The target was a muconolactone isomerase domain-containing protein from Chryseobacterium.

Target sequence: MIKMKTVIANVINDLAKIPNLDELMPKEMARATELVEQGTLKHLFIKDDHMGAVLVLANVNAEEAKKVMESFPMFPHFQEIIYTETEQSF

Starting minibinder sequence: SESFAERMPRRFREPYNEVKDHEELVPALPSFLEIQFKKEGGDVEKLKRFINSFLEEKGVENFGELSEEAFEEFLERLKEFVEREEEKRRKQ

Backbone model:
């Protein structure tokens, strides 16, 4: 059985420099909740230095992962996204 | 207009209510507060200690385990914490 693809999205984003962060963050979390409910977002890790997050995206290929990330309200502020295509082994 | 000490607790309600039942996202809730506090010039390590101390006092591991009453208490104490931290900075 071929395992479903998982994409790790490592977001570089200086959250402290976003001018309307207090308005955007609730919208960002609402989008994250939608993706959790869809089974697409499996894990969200906020970096300890507040320079972004790491997302584990299940059941997507690289192109689908890019569209998922582009759907976040904060996407225009993302400085860089590093995508790593994986297969979950366990 | 609304002070930061009033806004920060009020703005926390929506993300809390949105994610409190989603174990995948509950652990991110402290970061929402920490980022806002850092942006306003606050000492994030003091905020982390405040949050952790509150959760320990209530005997829970995360915000999702708080009763509605305990969450309201958290918001009141958060406002007081922020007010005290802002007062200290003005006196320096």
């Amino acid at each position: 059985m071929i395992k479903m693809k998982t994409v790790i999205a490592n977001v570089i984003n200086d959250l402290a420099k976003i001018p309307n962060l207090d308005e955007l963050m609730p919208k960002e979390m609402a989008r994250a909740t939608e993706l959790v409910e869809q089974g697409t977002l499996k894990h969200l890790f906020i970096k300890d230095d507040h320079m972004g997050a790491v997302l584990v995206l299940a059941n997507v290929n690289a192109e689908e992962a890019k569209k998922v990330m582009e759907s976040f309200p904060m996407f225009p502020h993302f400085q860089e996204i590093i995508y790593t295509e994986t297969e979950q082994s366990f | 207009s609304e002070s930061f000490a009033e806004r920060m607790p009020r703005r926390f309600r929506e993300p809390y209510n949105e994610v409190k039942d989603h174990e995948e996202l509950v652990p991110a809730l402290p970061s929402f507060l920490e980022i806002q506090f850092k942006k306003e010039g606050g000492d994030v390590e003091k905020l982390k200690r405040f949050i952790n101390s509150f959760l320990e006092e209530k005997g829970v591991e995360n915000f999702g385990e708080l009763s509605e009453e305990a969450f309201e208490e958290f918001l009141e104490r958060l406002k007081e914490f922020v007010e005290r931290e802002e007062e200290k900075r003005r006196k320096q």

All structures and effects on binding were predicted by computer, not measured.

## Trial 1: E18K

E18K ranked worse than the starting design. The binder's E18, in helix 1, had rested against target A30 and T33, but the lysine variant could not be placed reliably. The charge reversal may have been unfavorable, though there were no new contacts to show how. The starting sequence remained the working design.

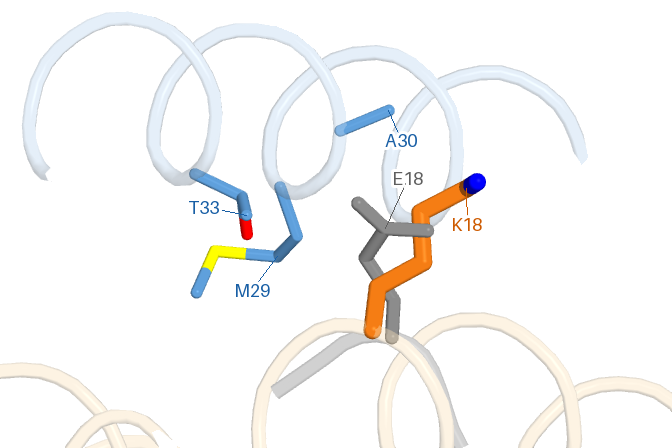
E18K beside target M29, A30 and T33, with the old side chain in gray, the new one in orange and target residues in blue. The close-ups each come from a single predicted structure, whose polar contacts are dashed; some don't hold up in repeat predictions, and the text doesn't count them.

## Trial 2: F32D

With F32D, in binder helix 2, the design ranked far worse. The phenylalanine had lain against target M25 and P26, while the aspartate variant had no dependable binding geometry. Burying a charge against these nonpolar side chains was probably costly, and the change was dropped.

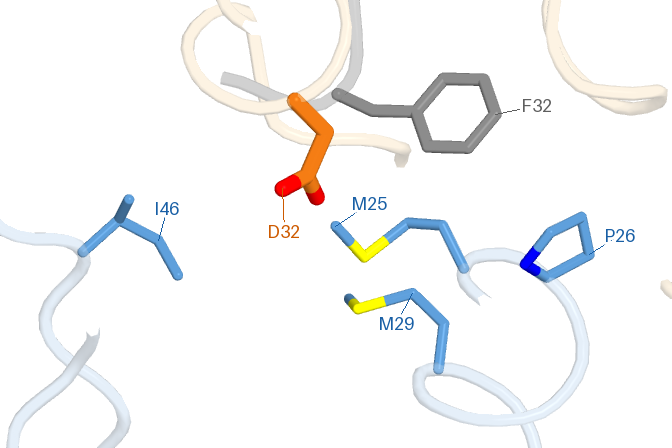
F32D, with the variant laid onto the earlier design's pose, near target M25, P26, M29 and I46.

## Trial 3: E18V

E18V left the ranking about the same. Valine kept the contact with target A30 and traded target T33 for M29. Elsewhere, the salt bridge to target D22 passed from binder R7 to R11, binder K39 lost its hydrogen bond to the backbone of target P19, and binder V44 left target H50. Gains and losses may have balanced, and a negative charge did not appear essential here. The working design kept E18.

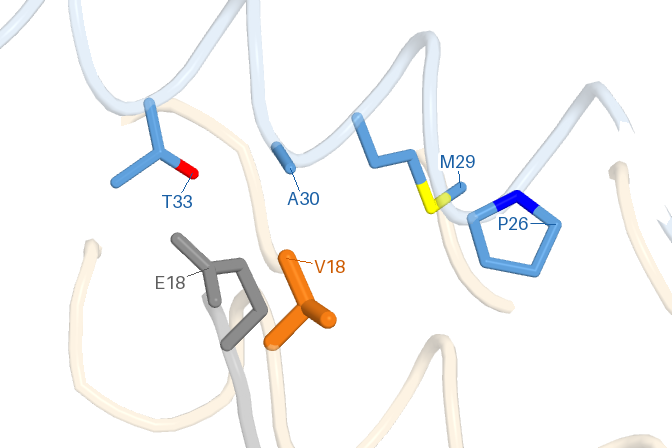
E18V with target P26, M29, A30 and T33.

## Trial 4: R11F

R11F, in binder helix 1, ranked better. The arginine had touched target D22 and hydrogen-bonded to its backbone, whereas the phenylalanine lay against both D22 and M25 of the target. Aromatic rings pair well with methionine, which may have outweighed the loss of that bond, of binder R7's salt bridge to target D22 and of binder K39's hydrogen bond to the target P19 backbone. R11F entered the working design.

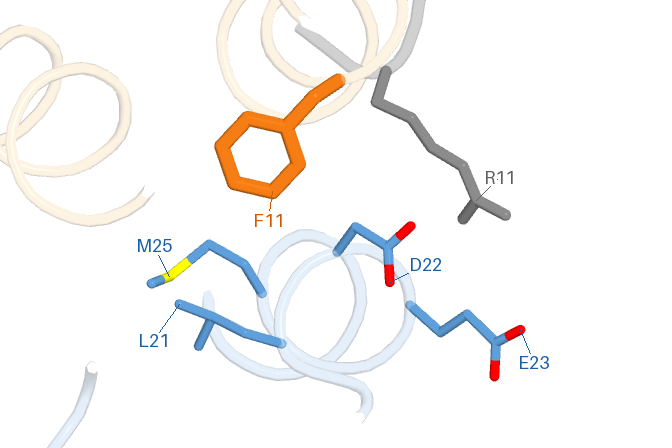
R11F with target L21, D22, E23 and M25.

## Trial 5: E24D

Shortening a binder loop side chain with E24D gave a worse ranking. Glutamate had leaned on target V36, and aspartate met target K42 instead. Since the charge was unchanged, the extra methylene probably mattered for reaching the valine. E24 stayed.

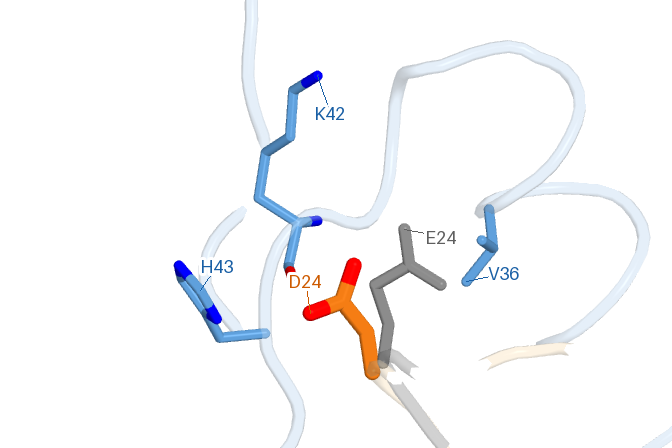
E24D beside target V36, K42 and H43.

## Trial 6: V19I

V19I ranked roughly level with the working design. Both side chains reached target M29 from binder helix 1, so the added carbon found no new partner, and binder H22 lost its hydrogen bond to target E37. The change was not carried forward.

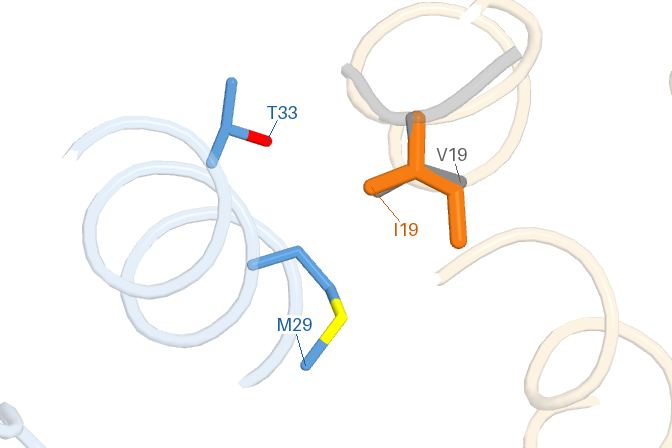
V19I with target M29 and T33.

## Trial 7: Q36L

The design ranked better with Q36L, in binder helix 2. Glutamine had only grazed target L21 and D22, and leucine made no lasting contact with the target. The gains lay elsewhere: binder R7 and R10 formed salt bridges with target D22, and binder F11 reached target L21. Leucine favors helices and may have helped indirectly by settling the binder's fold. Q36L joined R11F in the working design.

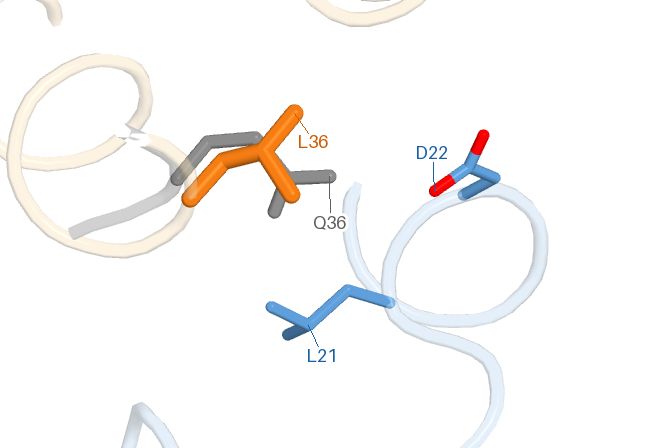
Q36L near target L21 and D22.

## Trial 8: L25F

L25F ranked far worse. From the binder loop, leucine had nestled among target A32, T33, V36 and L44; with phenylalanine, the binder's placement became uncertain. The rigid ring was probably too bulky for that hollow, and L25 was retained.

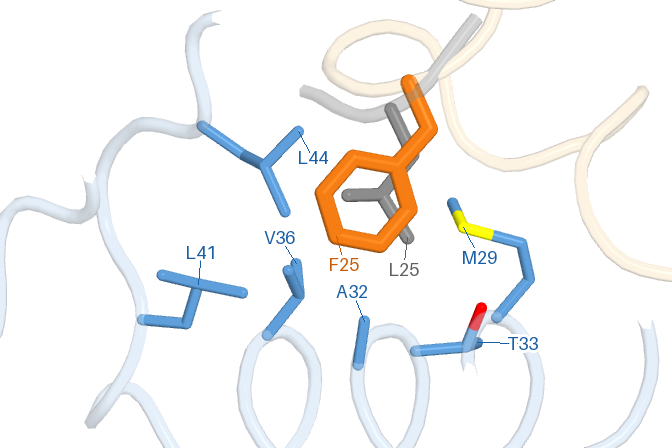
L25F among target M29, A32, T33, V36, L41 and L44.

## Trial 9: F32V

F32V ranked far better than the working design. Phenylalanine had by then been touching target M25 and M29, and valine kept only M25. However, binder E18 gained a hydrogen bond to target T33, binder E34 settled against target H50, and binder I35 met target L21. A smaller side chain that was still nonpolar, unlike the earlier aspartate, may have let its neighbors seat more closely. F32V was carried forward.

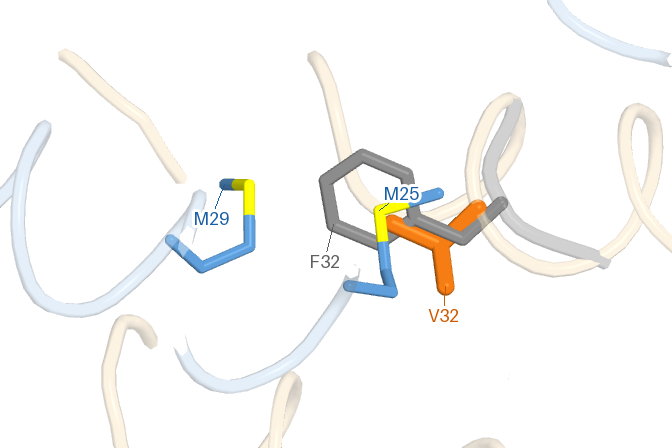
F32V with target M25 and M29.

## Trial 10: L25Y

A far worse ranking followed L25Y. Leucine's fit among target A32, T33, V36 and L44 gave way to a complex that could not be modelled with confidence. As with phenylalanine, the likely problem was aromatic bulk, here with a hydroxyl to accommodate as well. The change was discarded.

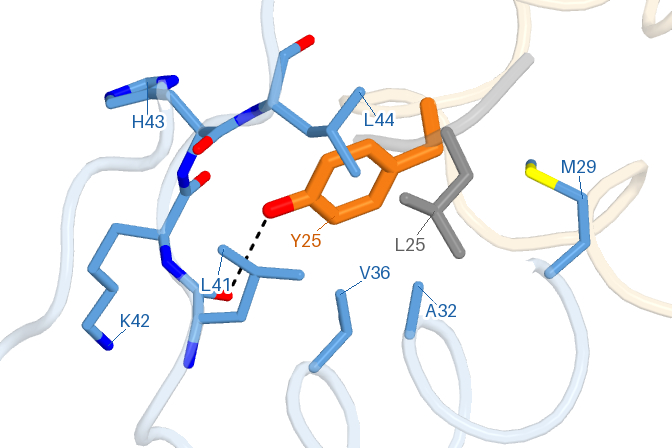
L25Y among target M29, A32, V36, L41, K42, H43 and L44.

## Trial 11: I35F

I35F, in binder helix 2, ranked far worse. Isoleucine had contacted target L15, L21 and H50; phenylalanine kept L15 and H50 but exchanged L21 for target M25 and I46. Meanwhile, binder E18 lost touch with target M29 and T33, including its hydrogen bond. The ring may have wedged that part of helix 1 away from the target. I35 stayed.

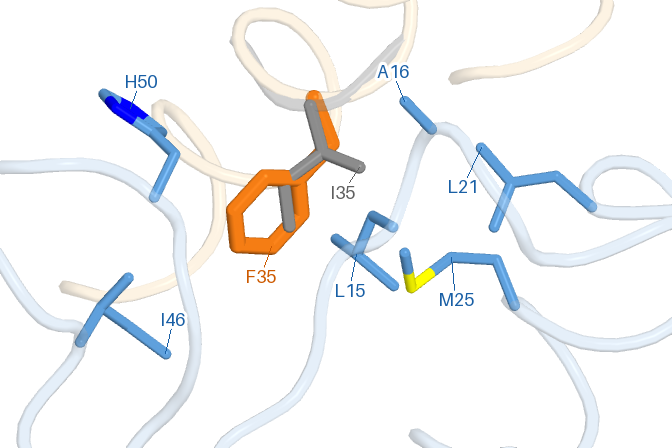
I35F with target L15, A16, L21, M25, I46 and H50.

## Trial 12: E34N

After E34N, in binder helix 2, the design ranked worse. Glutamate had both touched target H50 and hydrogen-bonded to it, while asparagine only touched it. The shorter, neutral side chain probably lacked the reach or charge for that bond, and it was not kept.

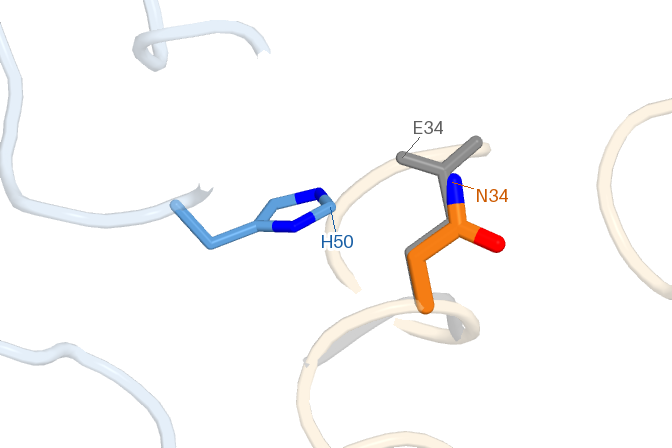
E34N beside target H50.

## Trial 13: E24D

E24D, now tried with Q36L and F32V in place, again ranked worse. The contact with target V36 disappeared, and aspartate merely brushed target K42. This supported the inference that length mattered at this loop position, and the working design kept glutamate.

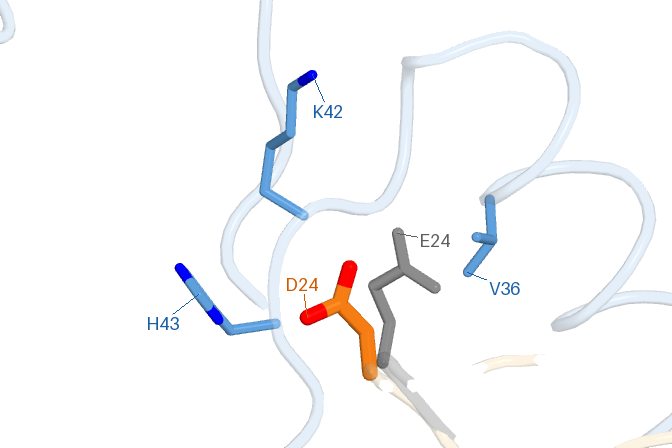
E24D near target V36, K42 and H43.

## Trial 14: E34H

E34H ranked worse. The new histidine stayed against target H50 without the hydrogen bond that glutamate had made. Although histidine can form such bonds, its ring may have been poorly oriented here. The change was set aside.

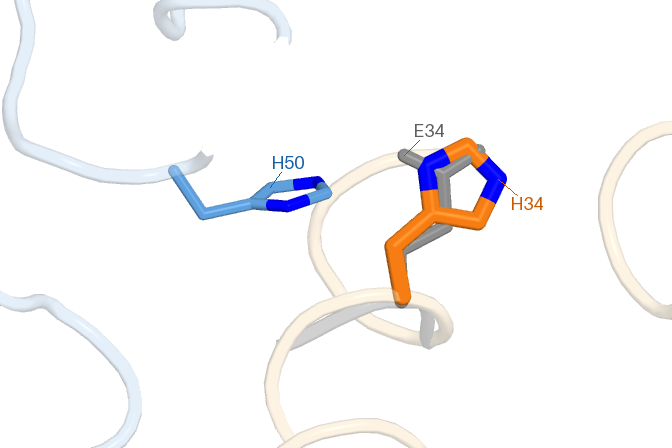
E34H with target H50.

## Trial 15: E14W

With E14W, in binder helix 1, the ranking was far worse. Tryptophan touched target P26, just as glutamate had. Binder V44 gained a contact with target H50, but binder F11 left target L21, binder E18 lost its hydrogen bond to target T33, and binder E34 lost its packing against target H50. These scattered losses suggested that the large ring had shifted the binder. E14 was retained.

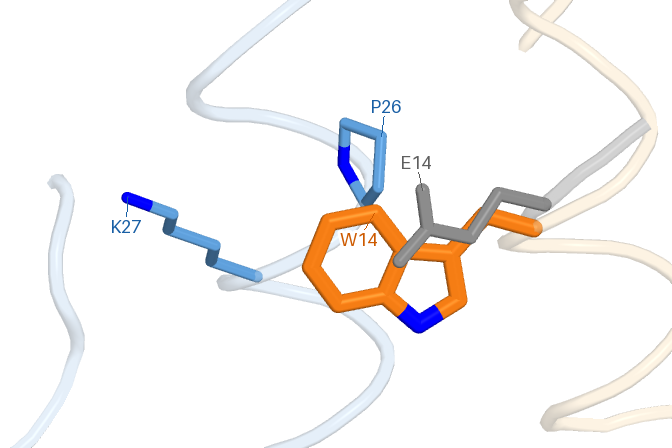
E14W beside target P26 and K27.

## Trial 16: V19L

V19L ranked far worse and was dropped. Leucine contacted target M29 as valine had, so the contacts did not explain the result. Isoleucine had been tolerated in an earlier working design, hinting that branching close to the backbone suited this position.

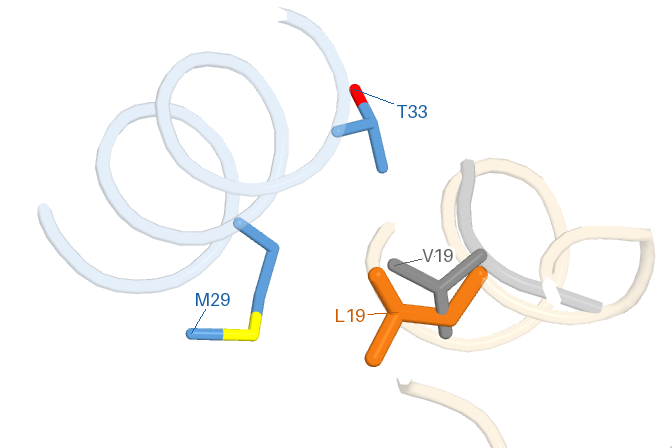
V19L with target M29 and T33.

## Trial 17: E34Y

The design ranked far worse with E34Y. Tyrosine touched target H50 but did not replace glutamate's hydrogen bond, and binder I35 also lost contact with that histidine. This extra disruption might explain why it fared worse than asparagine or histidine. The working design was unchanged.

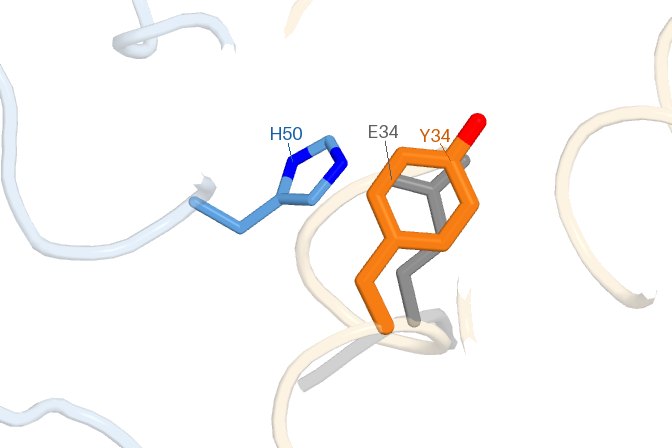
E34Y beside target H50.

## Final design

The best design carried R11F, F32V and Q36L. It ranked far better than the start, and its interface was predicted with confidence.

Final sequence: SESFAERMPRFFREPYNEVKDHEELVPALPSVLEILFKKEGGDVEKLKRFINSFLEEKGVENFGELSEEAFEEFLERLKEFVEREEEKRRKQ

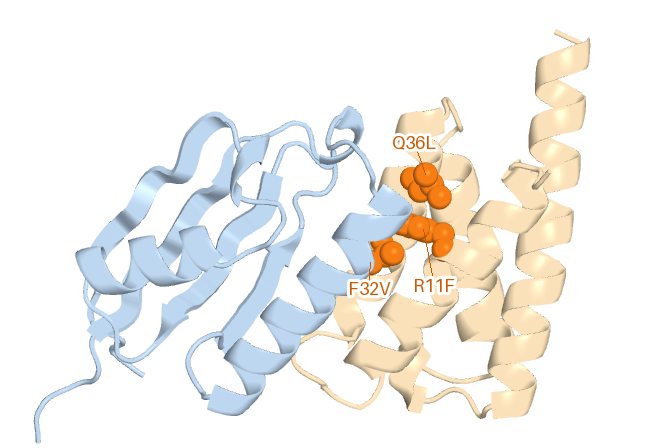
The whole final complex, with the target in pale blue, the binder in pale orange and the side chains that differ from the start as orange spheres.

## What the target wants from a binder

The predictions favored compact nonpolar side chains at the heart of the interface: binder L25 among target A32, T33, V36 and L44, binder V32 on target M25, and binder I35 against target L15, L21 and H50. Valine or isoleucine suited binder position 19, facing target M29. An aromatic ring helped at binder position 11, beside target L21 and M25, while leucine at binder position 36 appeared to help indirectly.

Around these, the predictions favored glutamate at binder position 34, to hydrogen-bond with target H50, and at binder position 24, to reach target V36. The final model also paired binder R7 and R10 with target D22, and binder K38 with target D14, though no trial changed those residues.

In the binder, the predictions argued against aspartate at 24 or 32, lysine at 18, leucine at 19, and losing the hydrogen bond at 34. Aromatic bulk was especially disfavored at binder positions 14, 25, 32, 34 and 35, where fit appeared to matter more than size.